Our target is the ribosomal protein bS18 alanine N-acetyltransferase of Johnsonella ignava. The site combines one face of a helix, the neighbouring strands and the C-terminal tail.

Here is the target: MWIRQMLAEDIKDIAYIEKECFKEPWSEKIIEEMYKNSYDFIEMAQESTKTIGYANIRILAPEAELMRLAVLKERRNEGTAQLLLNKILLICKCKGVSVVRLEVRRDNEPATALYKKFGFVQNGIRKDYYSHPTEDAILMEKILNN

And here is our starting minibinder, 73 residues long: SKEFKEFAEKILNAYLHLSEEKQKEVRNRYRKRTGSNDSDDEVFKILYYAAEYGLFKEAFLELAEVVKEVANE

Predicted structure:
Amino acid sequence: MWIRQMLAEDIKDIAYIEKECFKEPWSEKIIEEMYKNSYDFIEMAQESTKTIGYANIRILAPEAELMRLAVLKERRNEGTAQLLLNKILLICKCKGVSVVRLEVRRDNEPATALYKKFGFVQNGIRKDYYSHPTEDAILMEKILNN
Amino acid sequence: SKEFKEFAEKILNAYLHLSEEKQKEVRNRYRKRTGSNDSDDEVFKILYYAAEYGLFKEAFLELAEVVKEVANE
């Protein structure tokens, strides 16, 4: 398993992962916009020539927001999400980030457990934030120390 | 060069595969070996910018040896 920076040729692979993982996938146009801007950092998880997952961290220092962390369903529980998150947090530290924030579905226990393992702490709830189905979001943050 | 950046990316990925405890051991051992006062963030920059931009070649080569050592322990 190899973590690397996104290249333009990865747009279609990210779009495929989006369609496989999310009920409201991001379009290729949105993915291209995120690739081109200066504040989205996108990391690919690759095994041989196959894209297994990706993450998008939005950095507006000193704050950052984890926009996406996605792994193909058949490739979960192999440590891929942990490697992606390791790289994302390393980038945040290099870019002068002091706090990383995220939102996650209340019933997504595997993701919540992963984030807690990485030192994220729940700091709020947004009622009925998600749809299809309607569900609360858990708000979490990690304080990065120098 | 392209060859250096590819090597640096391999080392960075080896580092990412280490536990948090072993990653901390890499950073501490590097500082002791080199006499560096680099903060954790400065060591992270050596790893990241060597892989992404080919920067910090001398410091990176020292850090790379430590990553290899800890990964084999």

Every structure and binding effect that follows is computed, not measured in a laboratory.

On the binder's first helix, Glu9, Lys10 and Asn13 gather around target Trp2, while Leu12 and Leu16 meet target Lys87. On its third, Phe44, Lys45 and Tyr48 cover a nonpolar patch formed by target Leu90, Ile91 and Cys94.

Trial 1 combines L12K, K45I and Y48A, and is expected to give a much weaker binder. No reliable complex emerges, so we can only infer why: alanine removes the ring covering that patch, and binder Lys12 puts a like charge beside target Lys87.

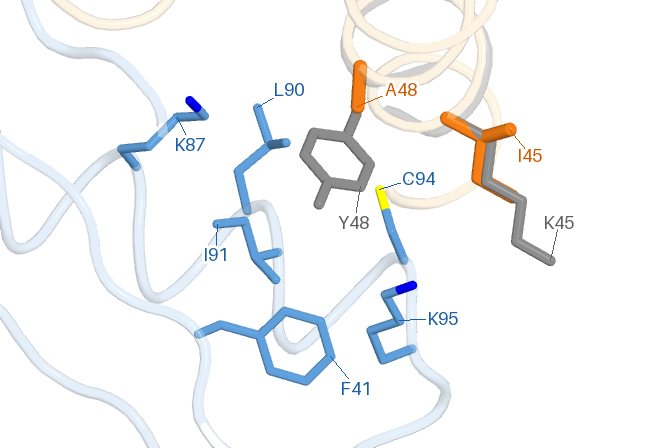
Y48A and K45I overlaid on the earlier pose near target Leu90, Ile91 and Cys94, with old side chains gray, new ones orange and target residues blue. Throughout, dashed lines are the polar contacts of just the one model drawn; the discussion ignores those that don't recur across predictions.

Trial 2 makes E9K, N13E and L16G. We expect a much weaker binder, with no dependable placement. Glycine probably gives up packing against target Ile3, Asn86 and Lys87, and binder Lys9 may repel target Arg4.

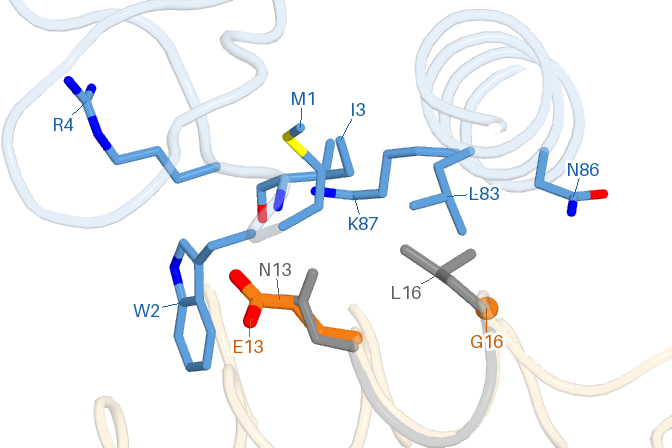
L16G and N13E on the earlier pose, beside target Trp2, Ile3 and Asn86.

With E9Q, I11Y, F44E and L55A, trial 3 is also expected to be a far weaker binder. Its position is uncertain, but replacing binder Phe44 with glutamate would put a charge against target Leu90, a plausible cost.

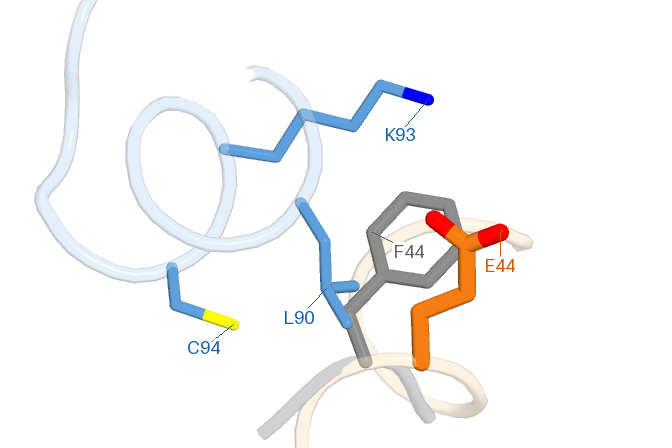
F44E with target Leu90, Lys93 and Cys94.

Trial 4 brings H17K, D41H and Y48H, and the prediction is a much weaker binder without a settled pose. Smaller and more polar than binder Tyr48, histidine may cover target Leu90 and Ile91 poorly.

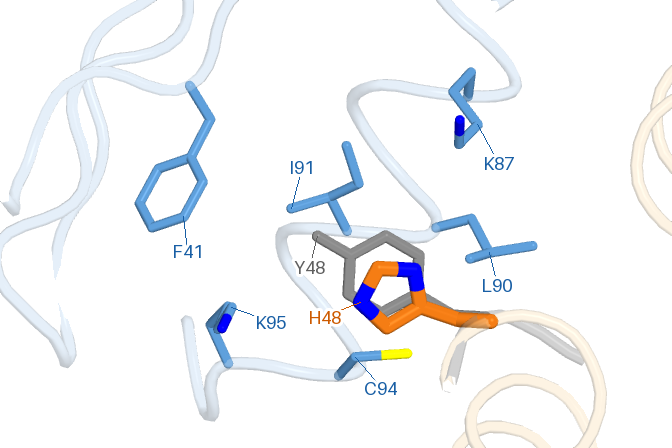
Y48H on the earlier pose, near target Leu90, Ile91 and Cys94.

In trial 5, E9Y, D41Y and F44M are expected to make a far weaker binder. The original residues met target Trp2 and Arg4, grazed the tail, and rested on target Leu90, respectively. The new rings may crowd those sites, but the docking is too uncertain to tell.

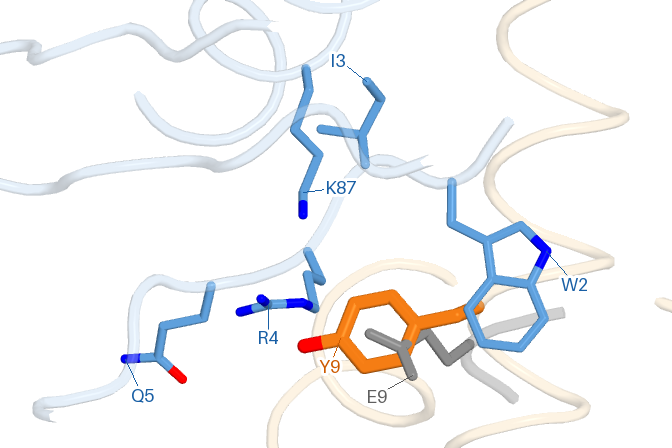
E9Y beside target Trp2 and Arg4.

Trial 6 tries H17Q, F44Y and Y48F. Again we expect a much weaker binder, and get no trustworthy complex. The rings on the nonpolar patch merely gain or lose a hydroxyl; perhaps the added one sits badly by target Leu90.

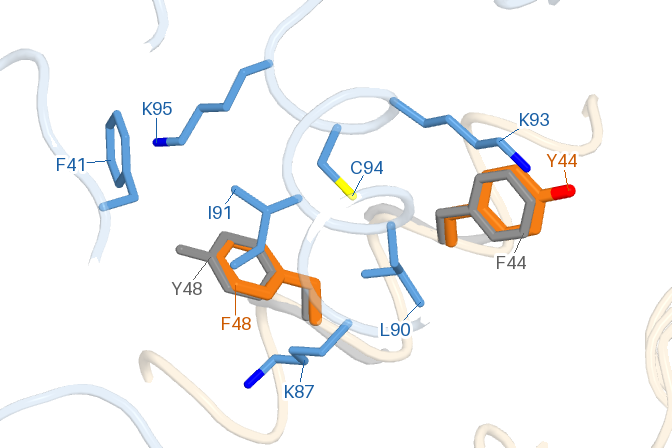
Y48F and F44Y with target Leu90, Ile91, Lys93 and Cys94.

For trial 7, with E9Q, K10L and Y48F, the expectation is a far weaker binder. Two neighbours of target Trp2 change and binder Tyr48 loses its hydroxyl, but without a reliable pose we cannot separate these effects.

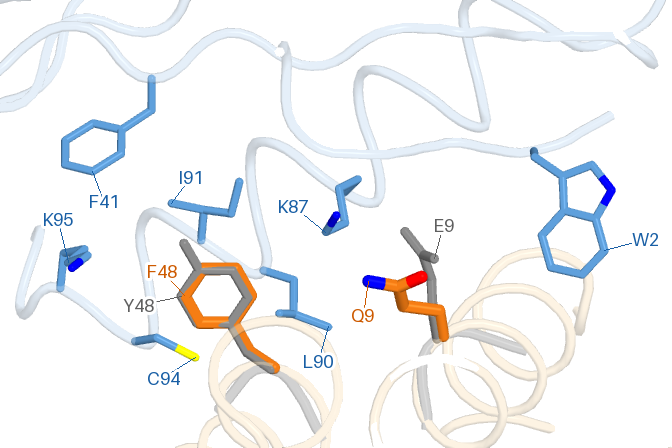
Y48F and E9Q with target Trp2, Ile91 and Cys94.

Trial 8 introduces E6L, H17A and F60L, and is expected to give a stronger binder. Binder His17 had leaned on target Leu83 and hydrogen-bonded to the backbone of target Met1; alanine only grazes that leucine, so the bond seems dispensable. Binder Leu6 brushes target Trp2, while binder Leu60 stays off the interface. Elsewhere, binder Glu9 gains a hydrogen bond to target Trp2, and binder Tyr48 trades target Lys87 for Lys95. No single mutation can take the credit, and all three carry forward as the current lead.

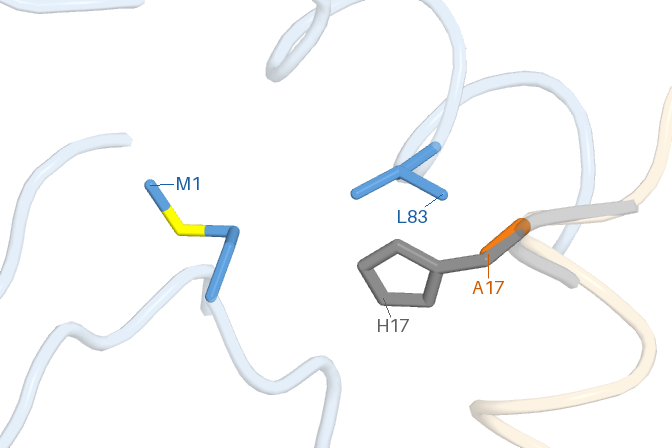
H17A beside target Met1 and Leu83.

Trial 9 adds S39H, L47F and E52Y. A much weaker binder is expected. Binder Tyr52 replaces a like-charge encounter with target Glu43 by hydrogen bonds to it and to target Lys87. However, binder Asn13 comes off target Trp2 and binder Tyr48 off target Leu90, losses that may outweigh the new bonds.

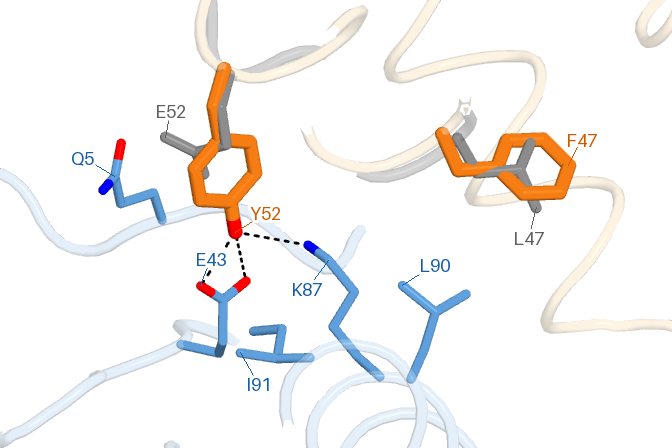
E52Y and L47F with target Glu43, Lys87 and Leu90.

Trial 10 pairs E9Q with L16F, for what is expected to be a far weaker binder. The larger Phe16 of the binder lies on target Leu90 instead of Lys87. Binder positions 9, 10 and 13 all leave target Trp2, and binder Asn13 loses its hydrogen bond to the backbone of target Ile3, suggesting a displaced helix.

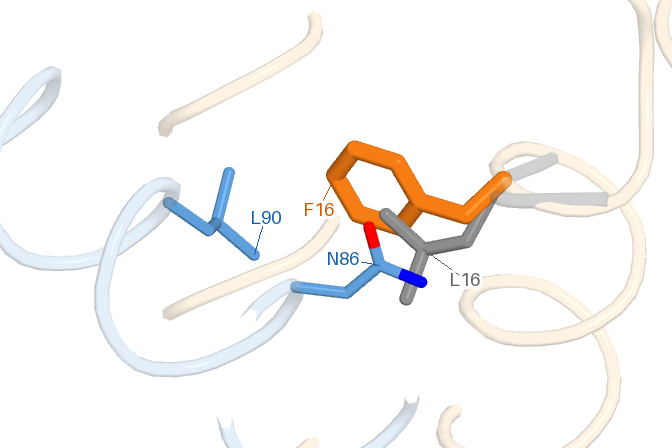
L16F near target Asn86 and Leu90, with the old binder overlaid on the new pose.

F44L, K45I, Y49M and E52D make up trial 11, and we expect a much weaker binder that cannot be reliably placed. All four alter the third helix, and aspartate keeps a negative charge near target Glu43, but the cause remains open.

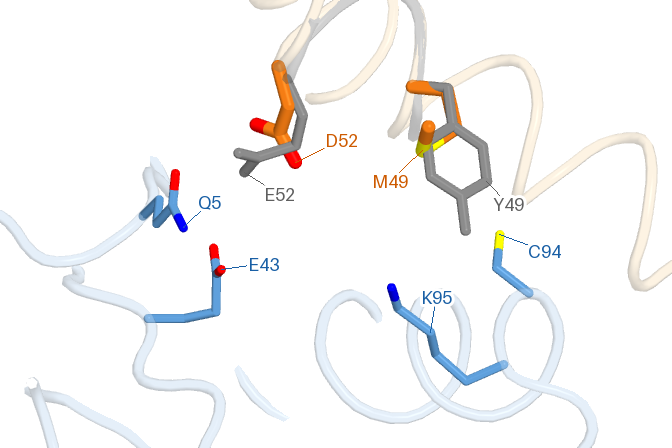
E52D and Y49M on the earlier pose, near target Glu43, Cys94 and Lys95.

Trial 12, F44L with Y49F, is expected to be a weaker binder. Where binder Phe44 pressed against target Leu90 and Lys93, leucine only skims them, and binder position 49 loses its light touch on target Lys95. Looser packing may be responsible.

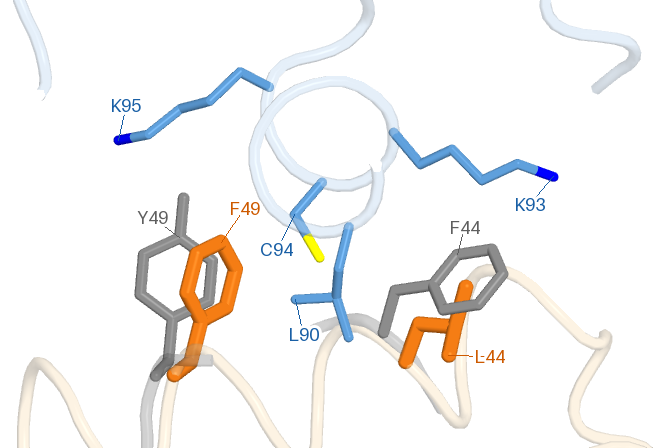
F44L and Y49F with target Leu90, Lys93 and Lys95.

From E9Q and A17M in trial 13, we also expect a weaker binder. Binder Met17 settles against target Leu83, but binder Gln9 lacks the hydrogen bond to target Trp2, and binder Tyr48 leaves target Leu90 and Lys95. The new packing apparently fails to compensate.

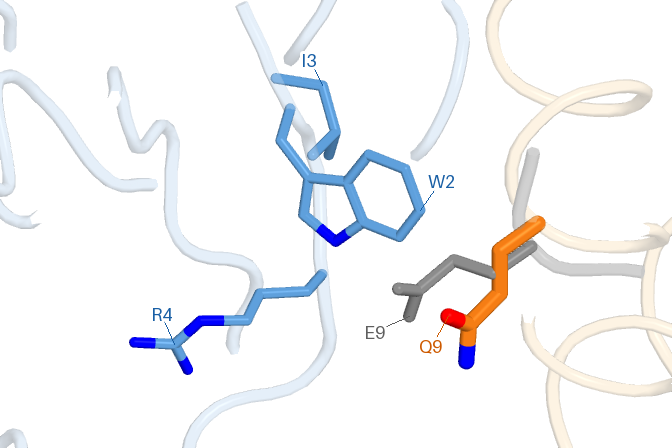
E9Q beside target Trp2, Ile3 and Arg4.

Trial 14 makes K10Q, L12Q, Y48L and E52Y, and is expected to be about as strong a binder as the current lead. Binder Gln12 hydrogen-bonds to target Lys87 and binder Tyr52 to target Glu43, while binder Leu48 retains only target Ile91 and Cys94. Polar gains may balance lost coverage, and the current lead stays.

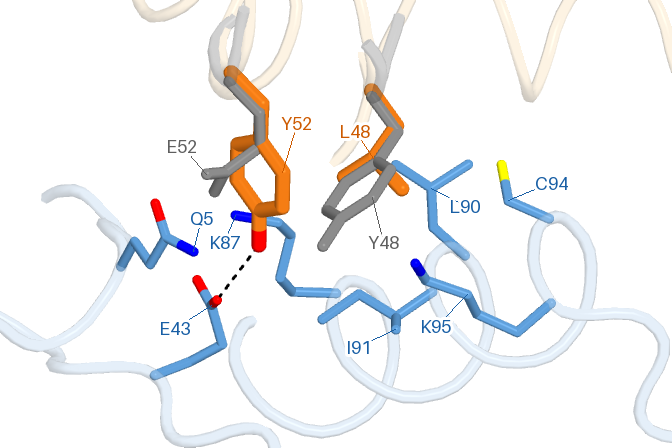
Y48L and E52Y with target Glu43, Lys87, Ile91 and Cys94.

In trial 15, F44L and Y53D are expected to produce a stronger binder. This time binder Leu44 sits against target Leu90 and Lys93, and binder Tyr48 regains target Lys87. Binder Asp53 has no lasting target contact, so any contribution is probably indirect. Given trial 12, leucine's fit seems to depend on its surroundings. Both mutations enter the current lead.

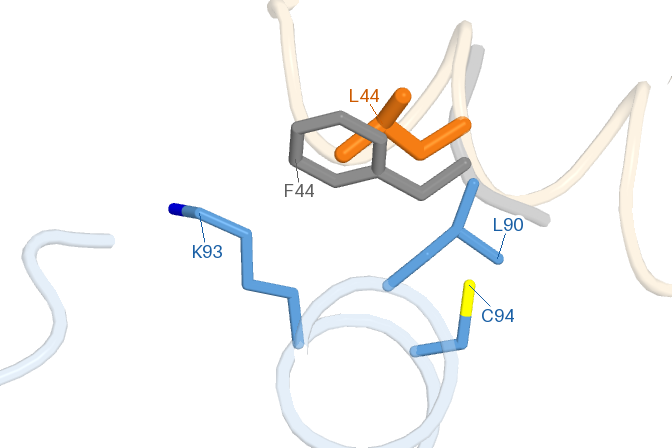
F44L with target Leu90, Lys93 and Cys94.

Trial 16 combines E9L, V26A, D41N and L55A, and the expectation is a stronger binder. Binder Leu9 offers target Trp2 a nonpolar surface, giving up the hydrogen bond and the contact with target Arg4. Binder position 41 exchanges a salt bridge with target Lys93 for packing there and a hydrogen bond to target Asn146. Either could help, while both alanines lie off the interface. All four join the current lead.

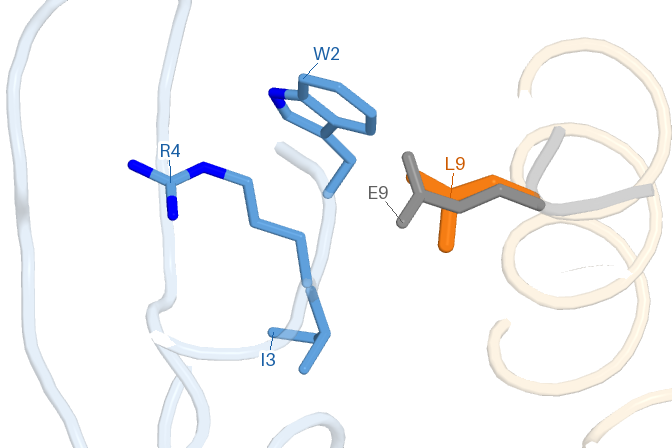
E9L beside target Trp2, Ile3 and Arg4.

Trial 17 tries L12P, L16D, L44Y and Y49K. It is expected to be a much weaker binder, with no credible docking. Proline probably disrupts the first helix, and both binder leucines that lay against target Lys87 are gone.

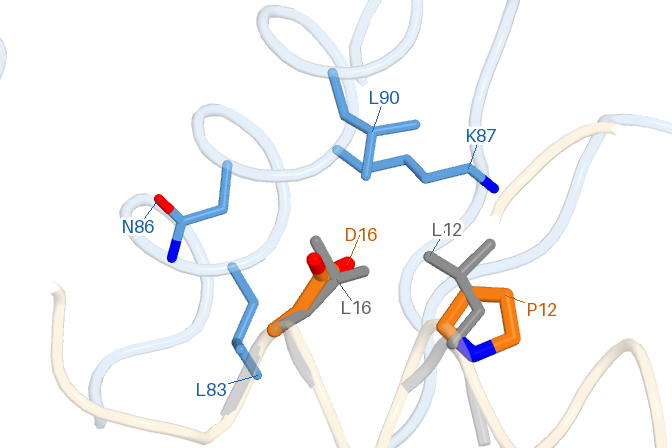
L16D and L12P on the earlier pose, near target Asn86 and Lys87.

The best design overall is therefore that of trial 16, expected to be a much stronger binder than the start. It carries E6L, E9L, H17A, V26A, D41N, F44L, Y53D, L55A and F60L.

Its sequence is: SKEFKLFALKILNAYLALSEEKQKEARNRYRKRTGSNDSDNEVLKILYYAAEDGAFKEALLELAEVVKEVANE

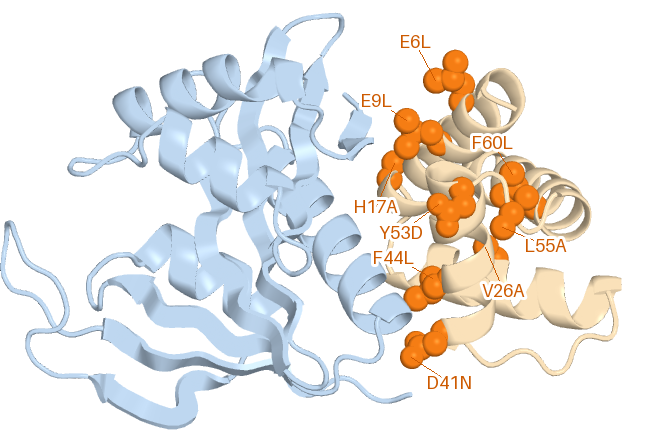
The final complex, with the target pale blue, the binder pale orange and side chains differing from the start as orange spheres.

So what does this target want? Because mutations came in groups, these lessons are inferences. On the binder's first helix, the predictions favor Leu9 against target Trp2, Asn13 bonding to the backbone of target Ile3, and Leu12 and Leu16 along target Lys87, although glutamine can be accommodated at 12. A small residue suffices at 17.

On the third helix, they favor a broad Tyr48 spanning the target from Lys87 to Lys95, a nonpolar residue at 44 against target Leu90, and a polar Asn41 reaching target Asn146. They argue against proline or lysine at binder position 12, glycine, aspartate or a bulky ring at 16, and polar groups at 44. Above all, they favor keeping target Trp2 and Leu90 covered over adding contacts around the edges.